Scientist: The target is cytochrome-c oxidase-like protein isoform 1 from Galdieria, with this sequence: MKVENDVVQEDKESSNPVVDNYLSAKKRERCYEARDRYFLCLDNVERRNGRQASYDGVDCIEEYRQYTNHCLSSWVRYFNQQRKIAQSKPRDFVPKQNK

The starting nanobody, numbered sequentially along its chain, is: QVQLVESGGGLVQPGGSLRLSCAASGFSFQFYGMNWYRQVPGQGLEWVTSIFPPPTTEYADSVKGRFTVSRDNPKSTVSLQMNSLKPEDTGVYYCMAENIFRRREKHWGQGTQVTVSS

Predicted structure:
Amino acid sequence: MKVENDVVQEDKESSNPVVDNYLSAKKRERCYEARDRYFLCLDNVERRNGRQASYDGVDCIEEYRQYTNHCLSSWVRYFNQQRKIAQSKPRDFVPKQNK
Amino acid sequence: QVQLVESGGGLVQPGGSLRLSCAASGFSFQFYGMNWYRQVPGQGLEWVTSIFPPPTTEYADSVKGRFTVSRDNPKSTVSLQMNSLKPEDTGVYYCMAENIFRRREKHWGQGTQVTVSS
């Protein structure tokens, strides 16, 4: 299967392996930051409303836009699923054992 | 205790193949992105490839089409199949694990030597 993300992420003018490593890691960091801001916003919505927030951009629309812009769609689906699982199994799924 | 142990390095002729393995312990492997780096003689540390959950692979241009990374979450291992090896692939190969939720948590192995020479 073709890896579409690798093609889009790579700048042909930046073929230096050190530059490639920096750009890849920076893209991941942006995705993680946007994810964390979105999930924090969802946490606040759920606390205020006493119910689960939607994951479709109705709740926290600006954070949702940043999250889906910076993260691959497959990563968005995966991270959303992992948050849902963590909420049904409190604290057992958080990787606290690696310190 | 977190531990990463690389293996599978050795001496191989140009055009040959090697398969590296990295065995992980002490953490919930499924929540970590796994990376391969190499220290090439006379150069700095060079990123080679990554495999992150959900399974997404990325490769440095210099190894695309020749190297294949894979992972086995039940066995807590990541593997690097290296085909069509060139002398410039010579170096010490390290695996690095980074947590996909705790952004600052990174762990490094001790490395395995790969030498490609006639």

Colleague: However plausible they seem, all the structures and binding effects here are computed, and none is measured.

Scientist: The first round pairs F27V in the binder's CDR1 with R103P in CDR3. What happens?

Colleague: Predicted affinity is far higher. The starting design cannot be placed reliably on the target, but this one can. Pro103 rests against the target's Tyr32, while Val27 makes no lasting contact. Proline may stiffen the loop and offer the aromatic ring a nonpolar surface, though neither swap can be credited alone. This becomes the template, the design that further swaps are made on.

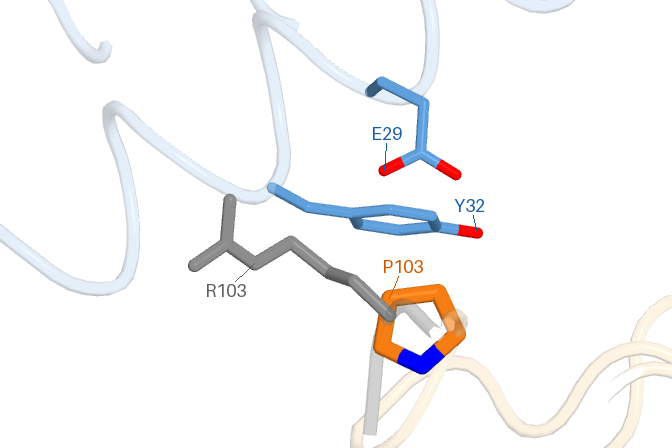
Overlay of R103P near the target's Glu29 and Tyr32, with the old side chain gray, the new one orange and target residues blue. The close-ups each come from a single predicted structure, whose polar contacts are dashed; some don't hold up in repeat predictions, and the text doesn't count them.

Scientist: What does F52D do in CDR2?

Colleague: It brings a large predicted loss. In the template, Phe52 lies against the target's Arg28 and Trp75, and with aspartate there the binder has no dependable placement. A phenyl ring suits both an indole and arginine's flat charged end. A short carboxylate probably cannot replace that surface, even with a positive charge nearby.

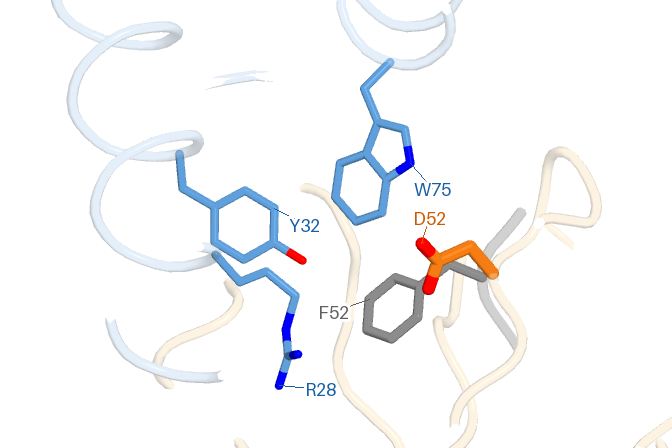
Overlay of F52D beside the target's Arg28, Tyr32 and Trp75.

Scientist: And F52E together with its neighbor, P53F?

Colleague: Predicted binding is much weaker, and no clear binding mode emerges. Glutamate reaches farther than aspartate, but it still removes the ring from Arg28 and Trp75. Pro53 only brushes the target's Tyr78, although it may help shape the loop. The two effects cannot be separated here.

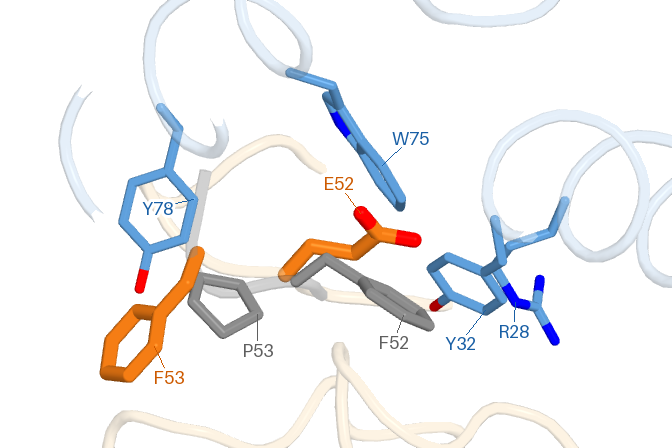
Overlay of F52E and P53F with the target's Arg28, Tyr32, Trp75 and Tyr78.

Scientist: Suppose position 52 stays aromatic, with F52W, and CDR3 takes E98Q?

Colleague: Predicted affinity decreases sharply, and the complex becomes uncertain. The template's Glu98 forms a salt bridge with the target's Arg28 and a hydrogen bond to its Tyr32. Glutamine can hydrogen-bond but lacks the charge for the bridge, and tryptophan may be too bulky for the space Phe52 fills. Either could be responsible.

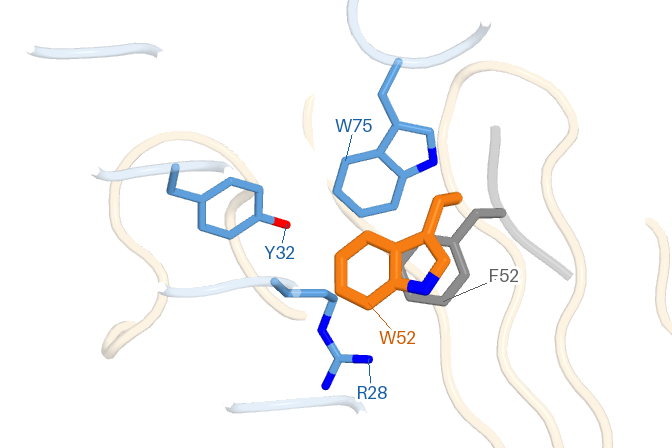
Close-up of F52W with the target's Arg28, Tyr32 and Trp75.

Scientist: How about F52L with E98W?

Colleague: That pair gives a large predicted loss, leaving no trustworthy pose. Both swaps alter binder residues that meet the target's Arg28. Leucine is nonpolar but has no aromatic face, and tryptophan puts a big neutral ring where an acid paired with the arginine. The template stays unchanged.

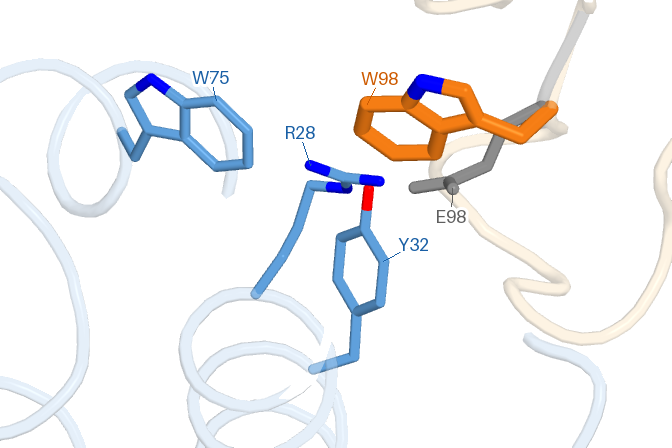
Overlay of E98W beside the target's Arg28, Tyr32 and Trp75.

Scientist: F101Y adds just a hydroxyl in CDR3. What is the result?

Colleague: Predicted affinity is lower. Phe101 sits snugly against the target's Phe79 and Gln82, whereas Tyr101 only grazes those residues and Arg35. The binder also shifts: its Gln30 gains a backbone hydrogen bond to the target's Tyr78, Pro53 settles against that same tyrosine, and Pro54 meets the target's Ser74. These additions apparently do not make up for the looser fit at 101, where the hydroxyl may be hard to accommodate.

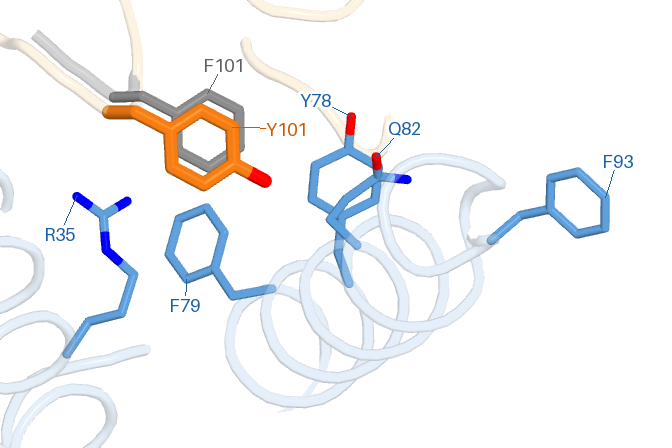
Close-up of F101Y among the target's Arg35, Tyr78, Phe79, Gln82 and Phe93.

Scientist: What about F52L by itself?

Colleague: Binding is predicted to be far weaker, and the binder again has no reliable position. So this swap is enough for a large loss even with Glu98 intact. Nonpolar character alone does not seem to satisfy the target's Arg28 and Trp75, which suggests that the flat shape of the phenyl ring matters.

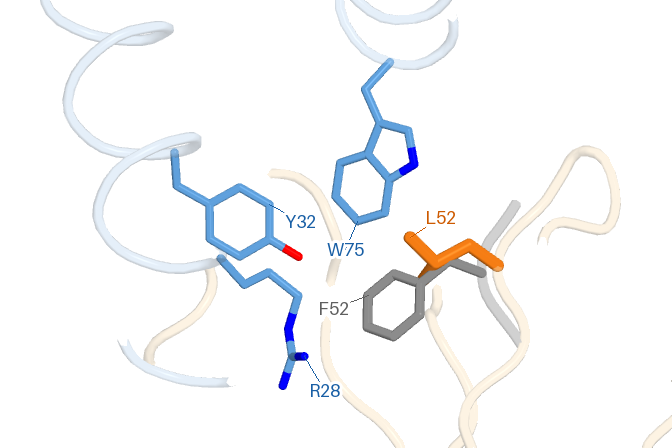
Overlay of F52L with the target's Arg28, Tyr32 and Trp75.

Scientist: Next comes N35D, at the end of CDR1, with F52I.

Colleague: The predicted loss is large, with no convincing arrangement of the complex. The binder's Asn35 lightly contacts the target's Arg28, so an acid there could in principle attract it. But branched isoleucine takes away the ring at 52, which could be reason enough. The effect of Asp35 alone remains unknown.

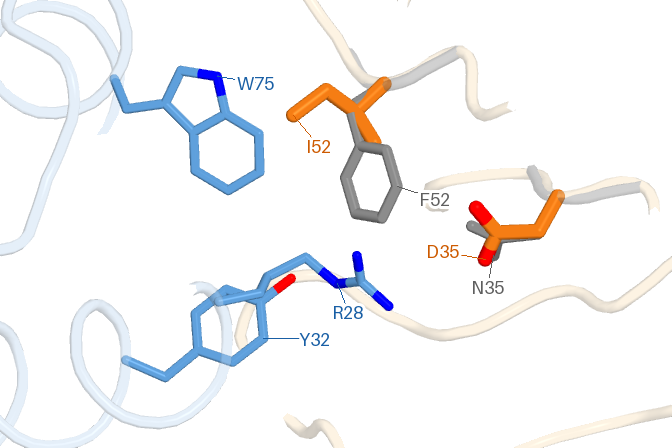
Overlay of F52I and N35D near the target's Arg28, Tyr32 and Trp75.

Scientist: In CDR3, how do I100D and R102G fare together?

Colleague: Predicted affinity is much lower, and the placement is no longer credible. Ile100 leans on the target's Tyr78 and makes a backbone hydrogen bond to its Arg35, while Arg102 has no consistent partner. Aspartate would bring a charge into an aromatic patch, and glycine could make the loop too flexible. Both are possible explanations.

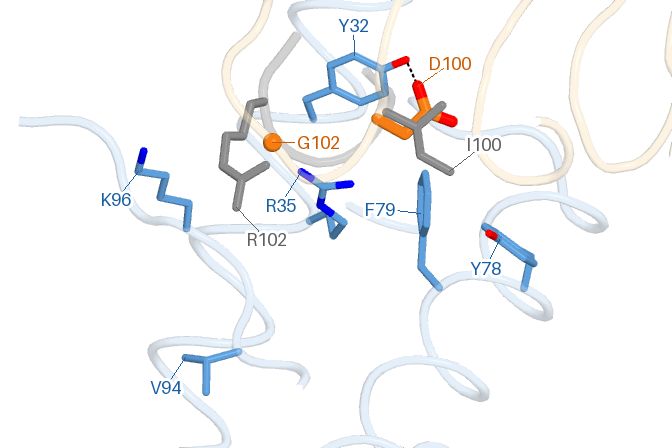
Close-up of I100D and R102G with the target's Tyr32, Arg35, Tyr78, Phe79, Val94 and Lys96.

Scientist: What follows from P54Q in CDR2 plus E98N?

Colleague: A steep decrease in predicted affinity, with the pose left unresolved. Pro54 nestles against the target's Trp75 and Tyr78, and proline's ring is well suited to aromatic faces. Glutamine is more polar and flexible. Meanwhile asparagine, shorter than glutamate and neutral, cannot keep the salt bridge from 98 to the target's Arg28. The loss may come from either site.

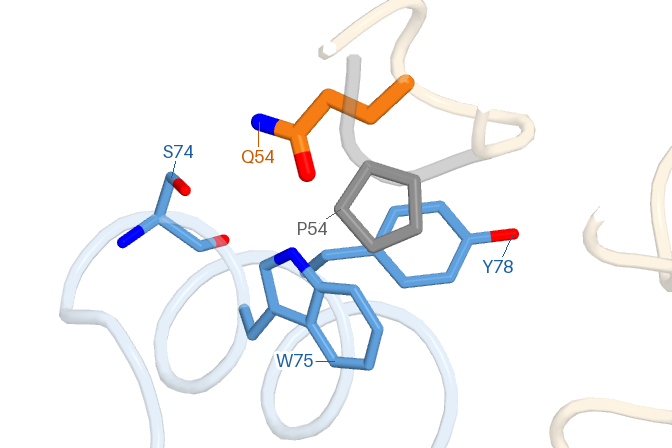
Overlay of P54Q beside the target's Ser74, Trp75 and Tyr78.

Scientist: And replacing two adjacent prolines, with P53R and P54L?

Colleague: Predicted binding becomes much weaker, and no well-defined complex forms. The template has a light touch from Pro53 on the target's Tyr78 and firmer contact from Pro54 with Trp75 and Tyr78. Leucine preserves nonpolar character and arginine adds a long charged chain, but neither restrains the backbone as proline does. The loop may lose the shape that presents Phe52.

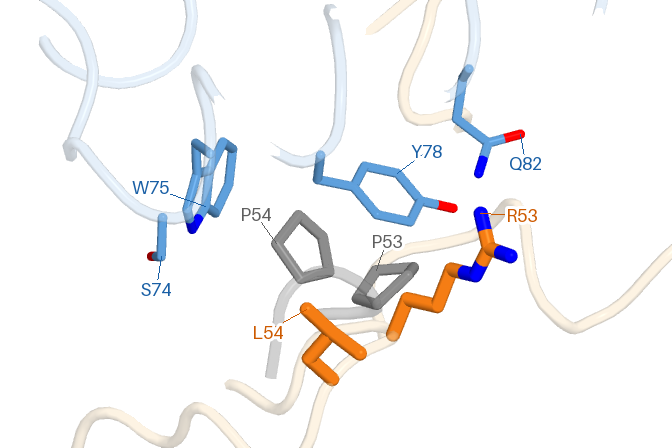
Overlay of P54L and P53R with the target's Ser74, Trp75, Tyr78 and Gln82.

Scientist: I100V trims one carbon from a CDR3 side chain. How does that turn out?

Colleague: Predicted affinity increases. Where Ile100 lay against the target's Tyr78, Val100 fits against its Tyr32 and Phe79, and the backbone hydrogen bond to Arg35 survives. The pose adjusts, and the binder's Phe101 now picks up Tyr78. The smaller nonpolar side chain seems to let the loop seat better among these aromatic rings. The template now carries Val100.

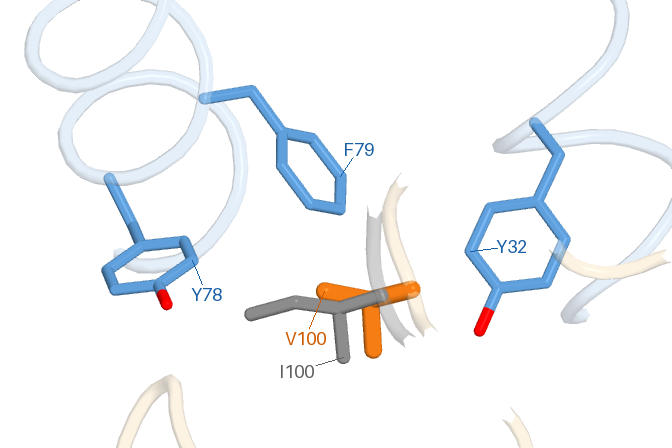
Overlay of I100V among the target's Tyr32, Tyr78 and Phe79.

Scientist: From there, what do V27F and V100D do?

Colleague: They produce a large predicted loss and an unreliable pose. Val27 has no regular contact to give up, but Val100 supplies the nonpolar fit against the target's Tyr32 and Phe79. Both variants with Asp100 lose heavily, which casts suspicion on a charge in this patch, although each also carries another swap.

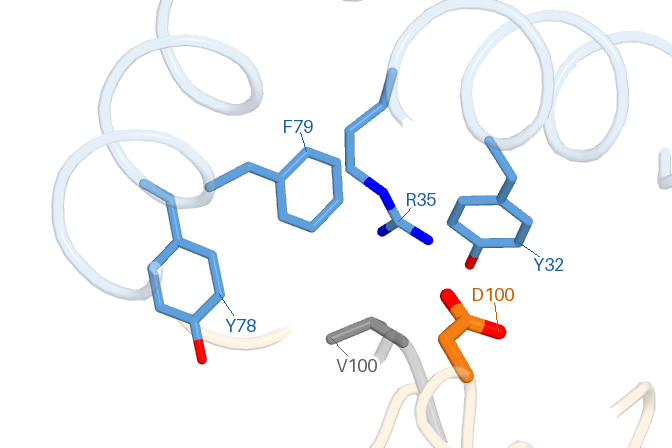
Overlay of V100D with the target's Tyr32, Arg35, Tyr78 and Phe79.

Scientist: Now V27F is paired with Y32F, at the binder's own Tyr32 in CDR1. What changes?

Colleague: Predicted binding is stronger. Neither position holds a lasting contact with the target before or after, so although the pose shifts, the contacts do not explain the gain. An indirect effect on loop shape is possible. Both swaps enter the template, restoring the original Phe27. That residue is evidently compatible with a predicted gain, which points further toward Asp100 as the trouble in the previous round.

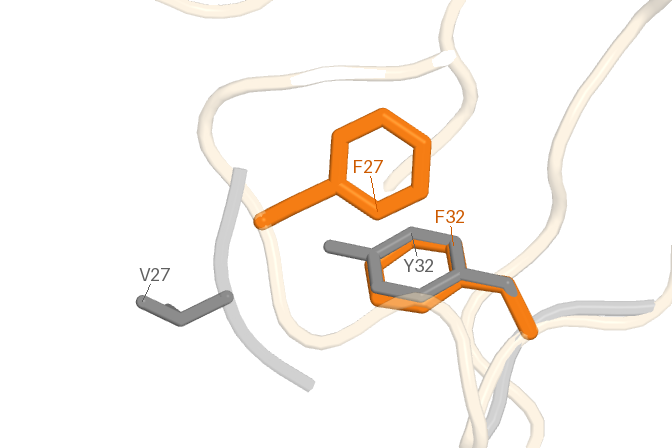
Overlay of V27F and Y32F, with no target residue close enough to be drawn.

Scientist: What about F31L in CDR1 with R104G in CDR3?

Colleague: Affinity is predicted to be far lower. Phe31 only skims the target's Tyr78 and Gln82, while Leu31 presses against its Gln82 and Pro95, but with the binder in a different pose. Position 104 has no stable contact as either arginine or glycine. The swaps may disturb the loops that support the earlier arrangement, so closer contact at one residue need not mean a better interface.

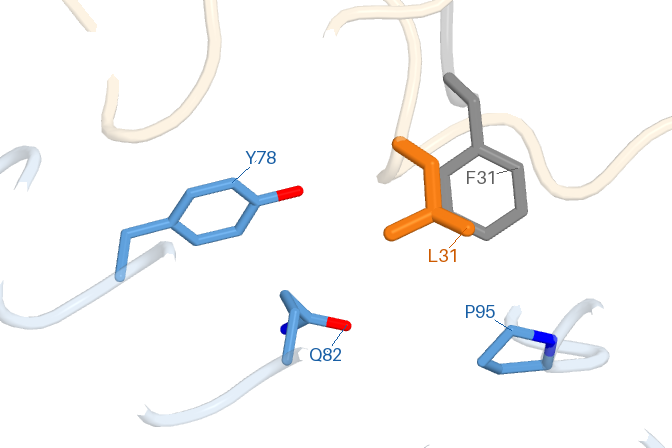
Close-up of F31L near the target's Tyr78, Gln82 and Pro95.

Scientist: And F52E alone on this template?

Colleague: Predicted affinity decreases greatly, and the binder cannot be positioned with any certainty. Phe52 here contacts the target's Leu23 as well as Arg28 and Trp75. As with aspartate, a possible attraction to the arginine does not appear to compensate for losing the ring in largely nonpolar surroundings.

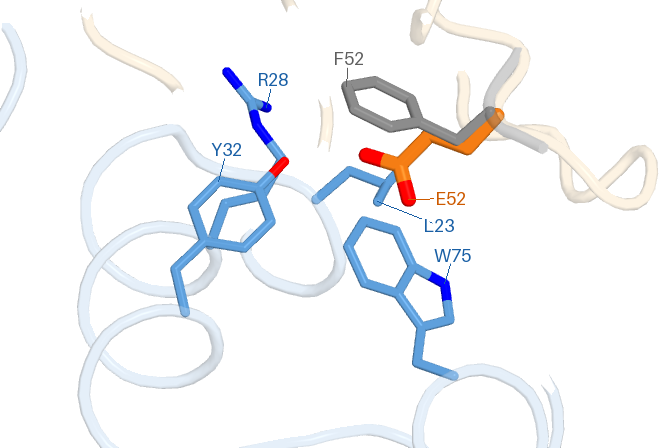
Overlay of F52E with the target's Leu23, Arg28, Tyr32 and Trp75.

Scientist: Which design comes out best overall?

Colleague: The template carrying Y32F, I100V and R103P, with position 27 back to phenylalanine. Its predicted affinity is far higher than the starting design's, though confidence in the modelled interface is only moderate. Its sequence is: QVQLVESGGGLVQPGGSLRLSCAASGFSFQFFGMNWYRQVPGQGLEWVTSIFPPPTTEYADSVKGRFTVSRDNPKSTVSLQMNSLKPEDTGVYYCMAENVFRPREKHWGQGTQVTVSS

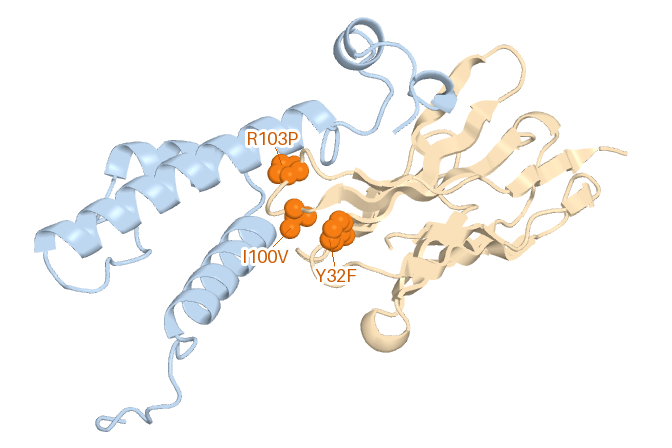
The whole final complex, with the target pale blue, the binder pale orange and side chains that differ from the start as orange spheres.

Scientist: So what does this target want from a binder?

Colleague: The predictions favor nonpolar side chains fitted closely to its aromatic helical surface, supported by a salt bridge. In CDR2, that means Phe52 against the target's Leu23, Arg28 and Trp75, with Pro53 on Tyr78 and Pro54 on Trp75, Tyr78 and Phe79. Nearby, the binder's Ser50, Thr56 and Glu58 surround Leu23, with hydrogen bonds from Thr56 to Trp75 and from Glu58 to the Leu23 backbone. Framework Leu45 meets the target's Val7.

In CDR3, they favor an acidic Glu98 paired with the target's Arg28 and hydrogen-bonded to its Tyr32. They also favor a compact Val100 against Tyr32 and Phe79, with its backbone bond to Arg35, then Phe101 against Tyr78, Phe79 and Gln82, and Pro103 on Tyr32.

The clearest things to avoid are an acid or leucine at 52 and a hydroxyl on Phe101. Aspartate at 100, removing the charge at 98 and replacing Pro53 or Pro54 also accompany large predicted losses, but that evidence comes only from paired swaps.